The antibody studied here covers a largely nonpolar stretch of β-sheet on the ribonuclease P protein component from unclassified Parcubacteria, together with the loops that border it. All structures and outcomes below come from computation, and none has been measured.

Target sequence: MLSRANRLPRAGFEQNTGLRRTASRYFSMAYILKAPISGGAVVVSKKIAKKAVDRHLLKRRIKAILKPWCVSGRVIIIHARPGAAELPFTEMETELTALLQQSFPSGTMYTI

Starting antibody Fv: VH: QVQLQESGPGLVAPSQSLSITCTVSGFSLTSSSVNWVRQPPGKGLEWLGMIGDSGELYYNSALKSRLSISKDNSKSQVFLKMNSLHTDDTARYYCARISNIAMAYWGQGTTVTVSS VL: DIVLTQSPASLSASVGETVTITCRASGNIHQFVAWYQQKQGKSPQLLVYYAKILEDGVPSRFSGSGSGTQYSLKINSLQPDDFGSYYCQHTLGSFTFGGGTKLEIK

The two are predicted to dock like this:
């Protein structure tokens, strides 16, 4: 008999979040495979883009790429690295998608 | 435009149950988590629990035995039920939507008074 | 079981001053902290999430900082409209709030 059947979830999330880290040439990623919420955040410092308008544009482009991946309890945090602000969108999408696929092998489709 | 609105009973007797409805618009309950938070008069915020976009439930451990959260995705409603009320449960009750990883959208709250 | 200890519990300051409110976690919360402002009689409003990211529409005189177990909200050039209560929250895991800081303008 398997004693773990029908176990109820505990209130709150464990103090250790299960946070993992990986990186590519132009991005670093912190992520959680299964959290109580789904979501993403993008960090672009002044070191990466001096003008606020350029930081906003870069954040918006990264968020657009992330959106379909932030499902079913995934938390994804992207930090831009030096040079990211100069990337064409297609190269950015290719690099970020590769990083995401390595970390989430089921892709953007998540079944329960 | 994201909106949340709480609707509750106002006055409830001790030992009875509390039921509050959060009606939402401008987003789908299948893509966002909704939280319940309360604030007793003159005191701080207390997280009660949440229902995730996939229906997973999480509760404040101190209150878990008395709480039940549910939702109806098609009606855009989230429900809070609390049993075995006492006067300490007098508070303003809020529902809030998580956007990204924080509660960016809050209802205006509904006051529930537990009194004989 | 993350406990957030927020300090000070109350604070008085003059318009134009810079104030800092702190939030200490009982364990590492990995920058999963948000700051909220609550004006008298109103719902809380998000100011900062993921420790340092300013919510859209929030004035740049607000800033968040910290890592590990120690986090802060800084308000530069305090304005009369900044009067109210401030709360930190662990936004992933325990979802607990700090005890709050009441900011009163002298």
């Amino acid at each position: 008999m398997l004693s773990r059947a029908n176990r109820l979830p505990r209130a709150g999330f464990e103090q250790n979040t299960g946070l993992r880290r990986t990186a590519s040439r132009y991005f670093s990623m912190a992520y959680i495979l299964k959290a109580p919420i789904s979501g993403g955040a993008v960090v672009v410092s002044k070191k990466i883009a001096k003008k606020a308008v350029d930081r906003h544009l870069l954040k918006r482009r990264i968020k657009a790429i992330l959106k379909p991946w932030c499902v079913s309890g995934r938390v994804i945090i992207i930090h831009a690295r030096p040079g990211a602000a100069e990337l064409p969108f297609t190269e950015m999408e290719t690099e970020l998608t590769a990083l995401l696929q390595q970390s989430f092998p089921s892709g953007t489709m998540y079944t329960i | 435009q994201v909106q949340l609105q709480e609707s509750g009973p106002g006055l409830v007797a001790p030992s009875q149950s509390l039921s509050i409805t959060c009606t939402v618009s401008g987003f789908s309950l299948t893509s966002s988590s909704v939280n319940w938070v309360r604030q007793p008069p003159g005191k701080g915020l207390e997280w009660l629990g949440m229902i995730g976009d996939s229906g997973e439930l999480y509760y404040n451990s101190a209150l878990k035995s008395r709480l039940s959260i549910s939702k109806d995705n098609s009606k855009s409603q989230v429900f809070l039920k609390m049993n075995s009320l006492h006067t300490d449960d007098t508070a303003r009750y809020y529902c809030a939507r998580i956007s990204n990883i924080a509660m960016a959208y809050w209802g205006q709250g509904t006051t529930v008074t537990v009194s004989s | 079981d993350i406990v957030l200890t927020q300090s000070p519990a109350s604070l008085s300051a003059s318009v134009g001053e810079t104030v800092t409110i702190t939030c200490r976690a009982s364990g590492n919360i990995h920058q999963f902290v948000a700051w909220y402002q609550q004006k008298q009689g109103k719902s809380p409003q998000l100011l900062v999430y993921y420790a340092k990211i300013l919510e859209d529409g929030v004035p740049s005189r607000f800033s968040g900082s910290g890592s590990g177990t120690q986090y802060s909200l800084k308000i530069n050039s305090l304005q009369p409209d900044d009067f109210g209560s401030y709360y930190c929250q662990h936004t992933l895991g325990s979802f607990t709030f700090g005890g709050g800081t009441k900011l009163e303008i002298k």

Numbering is sequential along each chain, and residues given no heavy-chain or light-chain label belong to the target. At the start, heavy-chain Met50, Tyr58, Ile98 and Ile101 gather around the target's Pro36–Ile37 loop, joined by light-chain Leu92 and Phe95. Light-chain Phe32 lies against Leu19 and Val75, and light-chain Tyr50 against Val43 and Ile77. Each candidate is made from, and compared with, the best design so far, called the template.

## Candidate 1

Light-chain Phe32Ala is expected to reduce affinity sharply. The phenyl ring in CDR-L1 spans Leu19 and Val75, which a methyl group is probably too small to do. The mutant cannot be placed reliably on the target, so the loss of packing is an inference. The starting design remains the template.

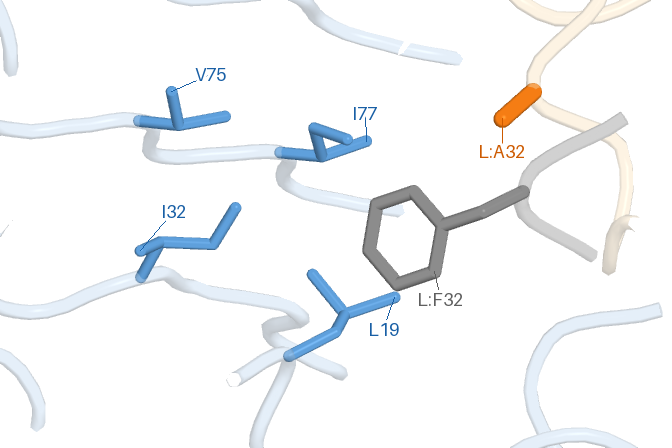
Light-chain Phe32Ala is shown with the old side chain gray, the new one orange, and target Leu19, Ile32, Val75 and Ile77 blue. Each close-up shows one of several predicted models, with close polar atoms joined by dashes; the discussion ignores those that don't recur across predictions.

## Candidate 2

For light-chain Tyr49Lys, the predicted effect is strongly negative. This framework tyrosine only grazes Ala41 and Lys63, yet no dependable binding geometry emerges after its replacement. A new positive charge may repel Lys63, or the ring may be needed to support neighbouring antibody loops. The mutation is dropped.

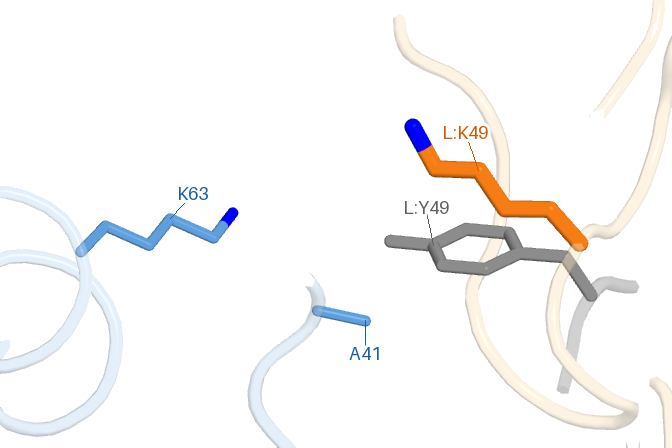
Light-chain Tyr49Lys appears beside target Ala41 and Lys63.

## Candidate 3

With heavy-chain Ile101Leu, predicted affinity rises. The leucine keeps the isoleucine's contacts with Ile37 and Gly39, adds Ser38 and Val75, and forms a main-chain hydrogen bond with the Ser38 backbone. Moving the side-chain branch outward may let CDR-H3 settle closer to the sheet.

The antibody also shifts: heavy-chain Asp53 switches its hydrogen bond from Ser38 to Ser72, and light-chain His30 and Phe32 reach Phe13. This candidate becomes the template.

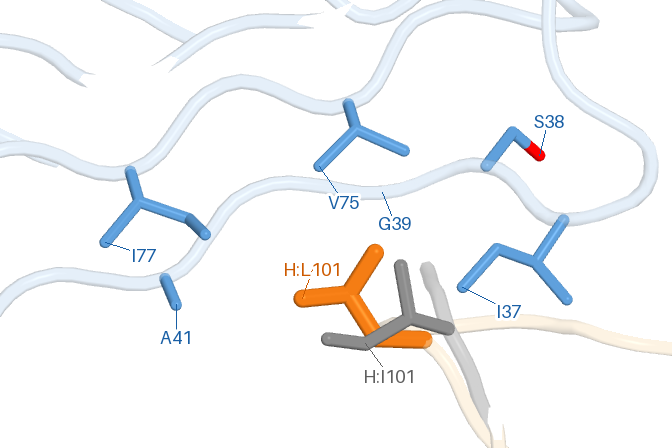
Heavy-chain Ile101Leu is shown near target Ile37, Ser38, Gly39 and Val75, with the old binder laid onto the new pose.

## Candidate 4

Heavy-chain Ser31Arg/Tyr58Ser with light-chain Tyr50Glu is predicted to destabilize the complex severely. In the template, the heavy-chain Ser31 backbone hydrogen-bonds to Ser72, heavy-chain Tyr58 rests on Pro36, and light-chain Tyr50 covers Ala41, Val43 and Ile77. Removing both rings and putting a carboxylate over nonpolar surface is plausibly costly, but the new arrangement is too uncertain to read. None of these mutations is kept.

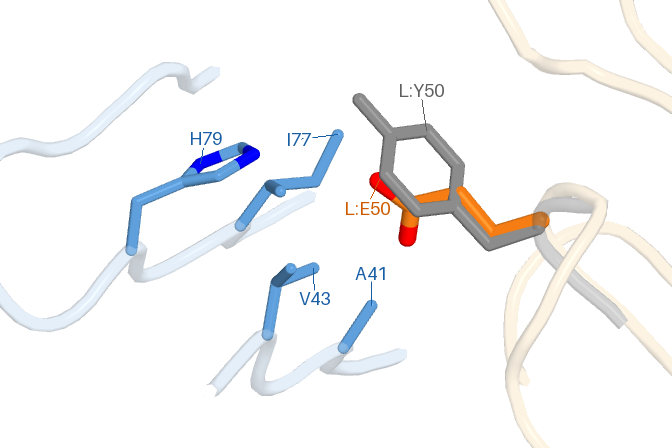
Light-chain Tyr50Glu is laid onto the earlier design's pose, near target Ala41, Val43, Ile77 and His79.

## Candidate 5

Heavy-chain Tyr58Arg/Ser99Pro/Asn100Pro underperforms in silico. The arginine merely skims Pro36, where tyrosine sits snugly, and the prolines, like the residues they replace, make little contact. As the antibody moves, heavy-chain Glu56 loses its salt bridge to Lys34, and heavy-chain Leu101 loses Ile37 and its Ser38 hydrogen bond, though it gains Ile77. Proline restricts the backbone and may reshape CDR-H3, an effect that cannot be separated here from losing the ring. The template stands.

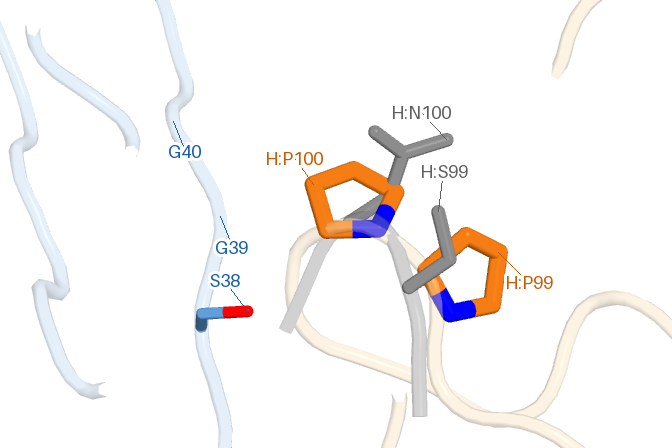
Heavy-chain Ser99Pro/Asn100Pro is drawn with target Ser38, Gly39 and Gly40.

## Candidate 6

Heavy-chain Ser54Arg with light-chain Gly93Trp is expected to enhance affinity. The serine only brushes Lys34, and the glycine has no lasting partner. In their place, arginine lies against Ser72 and Tyr110, and tryptophan against Thr17. The binding geometry changes, sacrificing the hydrogen bonds from heavy-chain Asp53 to Ser72 and heavy-chain Leu101 to Ser38. The larger side chains probably compensate by covering more surface, although their separate shares are unknown. Both enter the template.

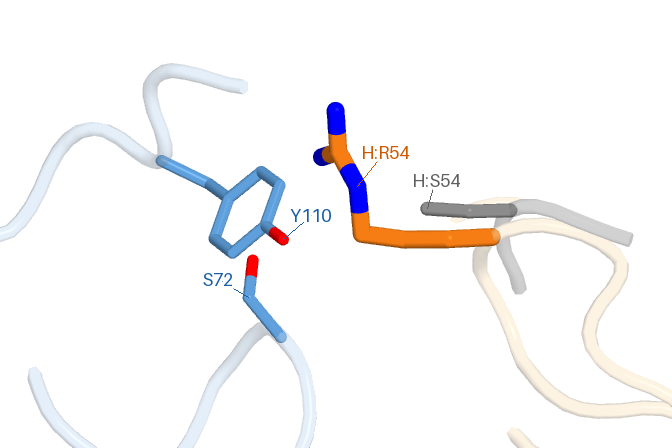
Heavy-chain Ser54Arg is shown with target Ser72 and Tyr110, the old binder superposed on the new pose.

## Candidate 7

The predicted effect of light-chain His30Asp/Lys52Leu/Thr91Val is positive. Aspartate meets Leu19 as histidine does, leucine just reaches Val43 where lysine has no stable contact, and valine, like threonine, grazes Ile37. These small local differences do not clearly explain the gain. Across the interface, however, heavy-chain Asp53 and Arg54 both acquire hydrogen bonds to Ser72, which may contribute. All three mutations are carried forward.

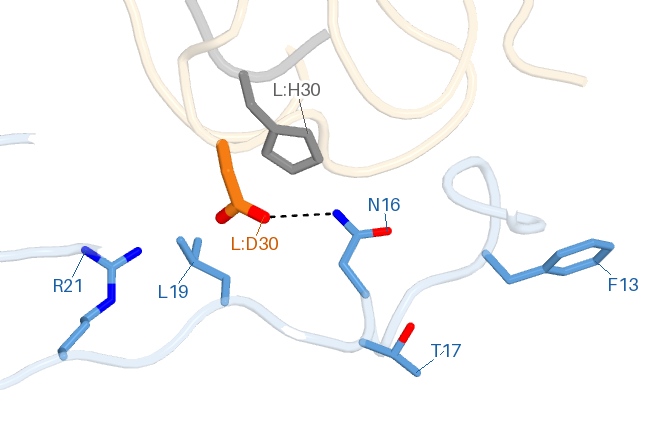
Light-chain His30Asp appears with target Phe13, Thr17, Leu19 and Arg21.

## Candidate 8

With heavy-chain Ser33Lys/Tyr58Lys and light-chain Tyr50Arg, predicted affinity falls. Heavy-chain Lys33 engages Pro36, Ile37 and Ser72, going well beyond the serine's faint contact, but heavy-chain Lys58 largely gives up Pro36. Light-chain Arg50 keeps Ile77, loses Ala41 and Val43, and brings its positive charge near the target's Arg21. Repulsion and lost aromatic packing probably outweigh the gains, and the template is retained.

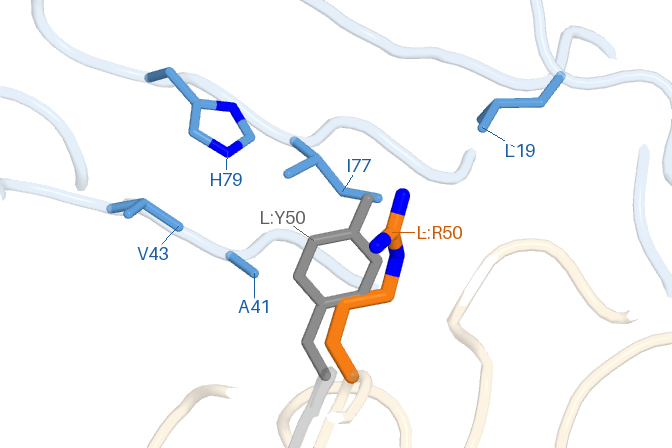
Light-chain Tyr50Arg is drawn with target Leu19, Ala41, Val43, Ile77 and His79.

## Candidate 9

Heavy-chain Arg54Glu with light-chain Leu52Tyr is predicted to destabilize the complex. Glutamate exchanges the arginine's packing and hydrogen bond at Ser72 for a salt bridge to Lys34. The new tyrosine hydrogen-bonds to His79 and presses on Val43 more firmly than leucine, while light-chain Tyr50 loses Val43. New contacts can thus come at the expense of old ones, and here the old may be worth more. Neither mutation is adopted.

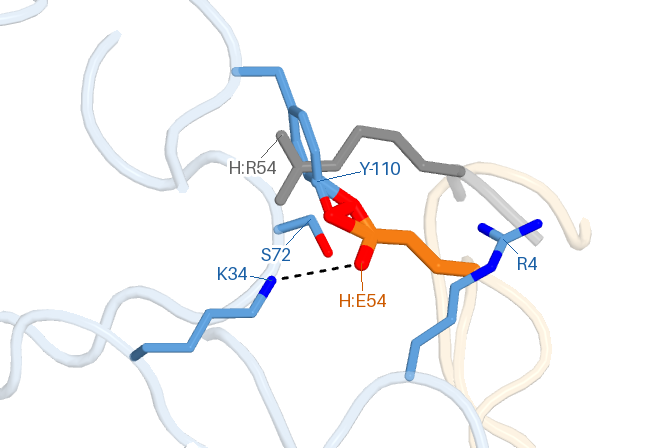
Heavy-chain Arg54Glu is shown among target Arg4, Lys34, Ser72 and Tyr110.

## Candidate 10

Light-chain Ile29Gly/Leu92Tyr is expected to reduce affinity. The leucine contacts Ile32 and Ile37. Tyrosine keeps Ile32 but leaves Ile37, reaching Ala35, Pro36 and Thr17, to whose backbone it hydrogen-bonds. Light-chain position 29 has no persistent target contact in either form, though glycine could loosen CDR-L1. Either that flexibility or the loss of Ile37 might be responsible, and the pair is discarded.

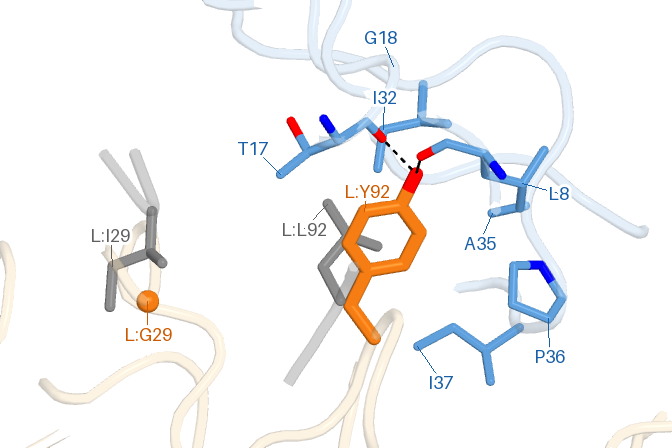
Light-chain Ile29Gly/Leu92Tyr appears with target Thr17, Ile32, Ala35, Pro36 and Ile37.

## Candidate 11

Heavy-chain Leu57Gln leaves predicted affinity essentially unchanged. Neither side chain consistently reaches the target, which probably explains why a polar residue can replace a nonpolar one even within CDR-H2. The template keeps leucine.

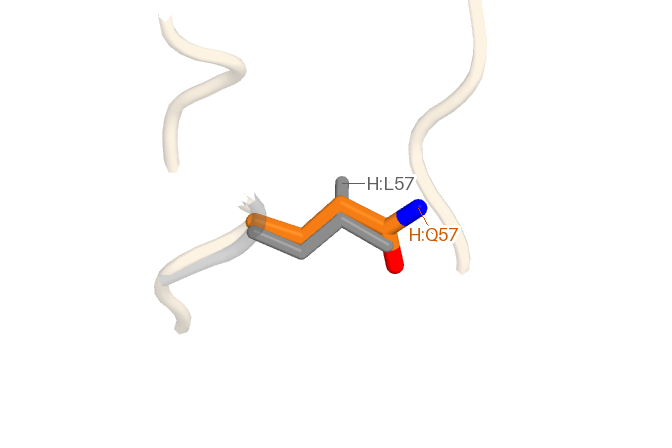
Heavy-chain Leu57Gln is shown with the old binder laid onto the new pose and no target residue near enough to draw.

## Candidate 12

For light-chain Ile53Val, the predicted effect is about neutral. The shorter side chain gives up Ala41 and only skims Val42 and Val43. Meanwhile, light-chain Tyr49 closes onto Ala41 and heavy-chain Leu101 onto Gly40, perhaps making up the difference. Isoleucine stays in the template.

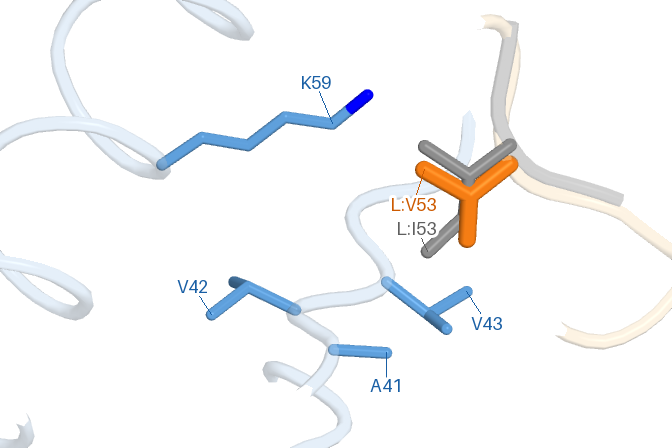
Light-chain Ile53Val is drawn beside target Ala41, Val42, Val43 and Lys59.

## Candidate 13

Light-chain Phe32Arg/Leu92Phe underperforms in silico by a wide margin. The new phenylalanine adds Val75 and Ile77 to the leucine's contacts, but the arginine abandons Leu19 and Val75 and scarcely reaches Gly18. The antibody moves, and light-chain Tyr50 loses Ala41. Together with candidate 1, this suggests that the ring at light-chain position 32 matters, and that another ring nearby does not replace it. The template is unchanged.

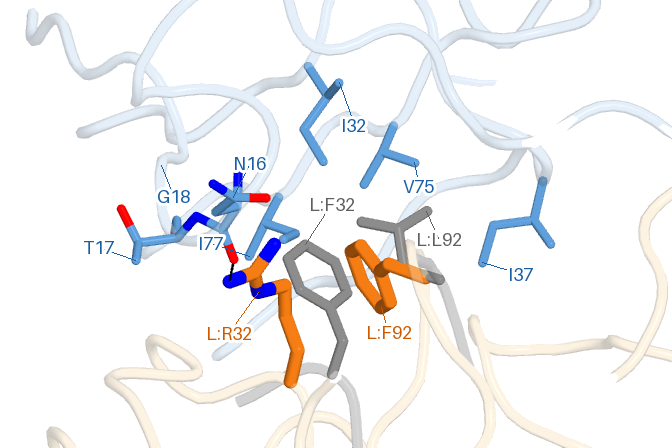
Light-chain Phe32Arg/Leu92Phe is shown with target Gly18, Ile32, Ile37, Val75 and Ile77.

## Candidate 14

With heavy-chain Leu101Phe and light-chain Phe32Leu/Ile53Tyr, predicted affinity falls steeply. Heavy-chain Phe101 extends beyond Gly39 and Val75 to Ile37, Gly40, Ala41 and Ile77. In the repositioned complex, light-chain Leu32 meets Thr17 in place of Leu19 and Val75, and light-chain Tyr53 meets Val43 in place of Ala41. Loss of the CDR-L1 ring is again a likely cause, although the two bulkier residues may also displace the antibody. The set is not kept.

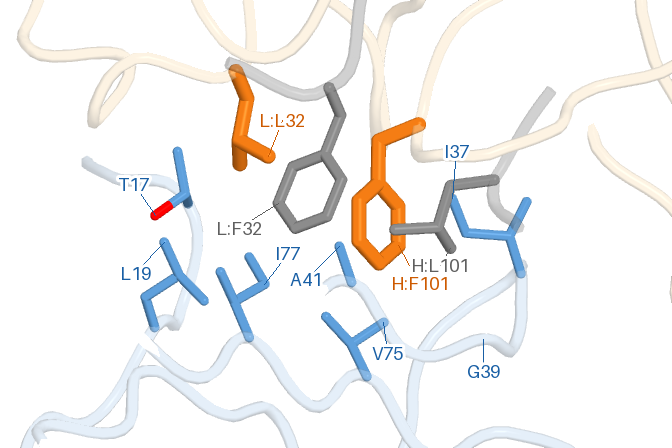
Heavy-chain Leu101Phe and light-chain Phe32Leu appear with target Thr17, Leu19, Ile37, Val75 and Ile77.

## Candidate 15

Light-chain Tyr50Gln/Ile53Lys is predicted to destabilize the complex greatly. The original pair covers Ala41, Val43 and Ile77, whose hydrocarbon side chains offer no partner for an amide or a charge. That mismatch is a reasonable explanation, but there is no trustworthy model of the mutant complex to check it against. The template stays as it is.

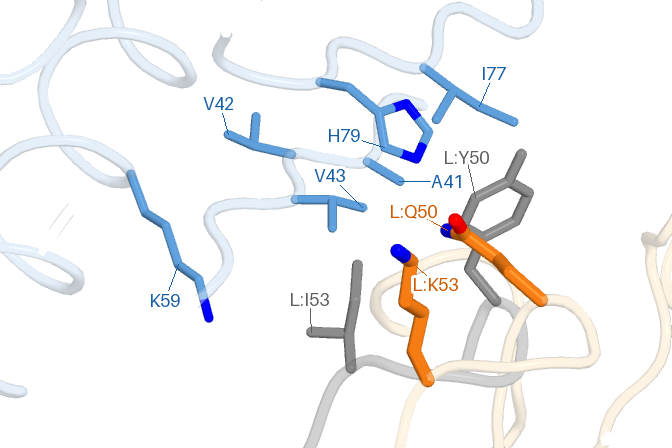
Light-chain Tyr50Gln/Ile53Lys is drawn with target Ala41, Val43, Lys59 and Ile77.

## What the predictions favor

The best design is candidate 7, whose predicted affinity is far above that of the starting antibody. It carries heavy-chain Ser54Arg/Ile101Leu and light-chain His30Asp/Lys52Leu/Thr91Val/Gly93Trp, and its interface is modelled with confidence.

Final antibody Fv: VH: QVQLQESGPGLVAPSQSLSITCTVSGFSLTSSSVNWVRQPPGKGLEWLGMIGDRGELYYNSALKSRLSISKDNSKSQVFLKMNSLHTDDTARYYCARISNLAMAYWGQGTTVTVSS VL: DIVLTQSPASLSASVGETVTITCRASGNIDQFVAWYQQKQGKSPQLLVYYALILEDGVPSRFSGSGSGTQYSLKINSLQPDDFGSYYCQHVLWSFTFGGGTKLEIK

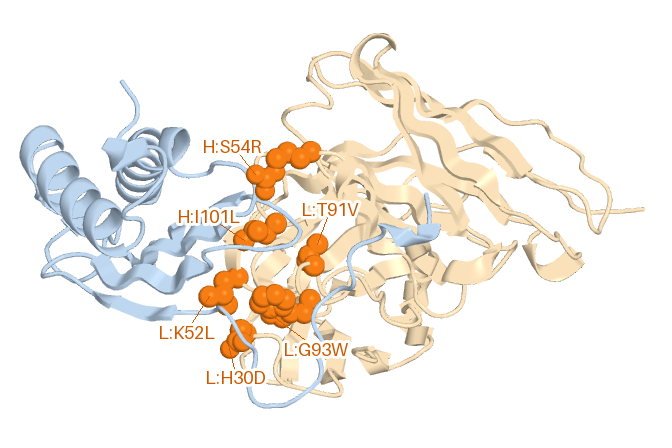
The whole final complex is shown with the target pale blue, the binder pale orange, and side chains that differ from the start as orange spheres.

The predictions favor aromatic and aliphatic side chains over the target's sheet: light-chain Phe32 on Leu19 and Val75, light-chain Tyr50 on Ala41, Val43 and Ile77, and heavy-chain Leu101 on Gly39 and Val75. The Pro36–Ile37 loop takes similar partners in heavy-chain Met50, Tyr58 and Ile98 and light-chain Leu92 and Phe95. Support for the two tyrosines comes only from combined mutations.

Around this core, the favored design has hydrogen bonds from heavy-chain Asp53 and Arg54 to Ser72, and a broad ring, light-chain Trp93, against Thr17 and Ile32. Heavy-chain position 57 tolerates glutamine, and light-chain position 53 tolerates valine.

The predictions argue against replacing light-chain Phe32, putting lysine in place of light-chain Tyr49, and setting charged or strongly polar groups over the Ala41, Val43 and Ile77 patch, including a positive charge near Arg21. Added contacts appear most useful when they leave the existing nonpolar core in place.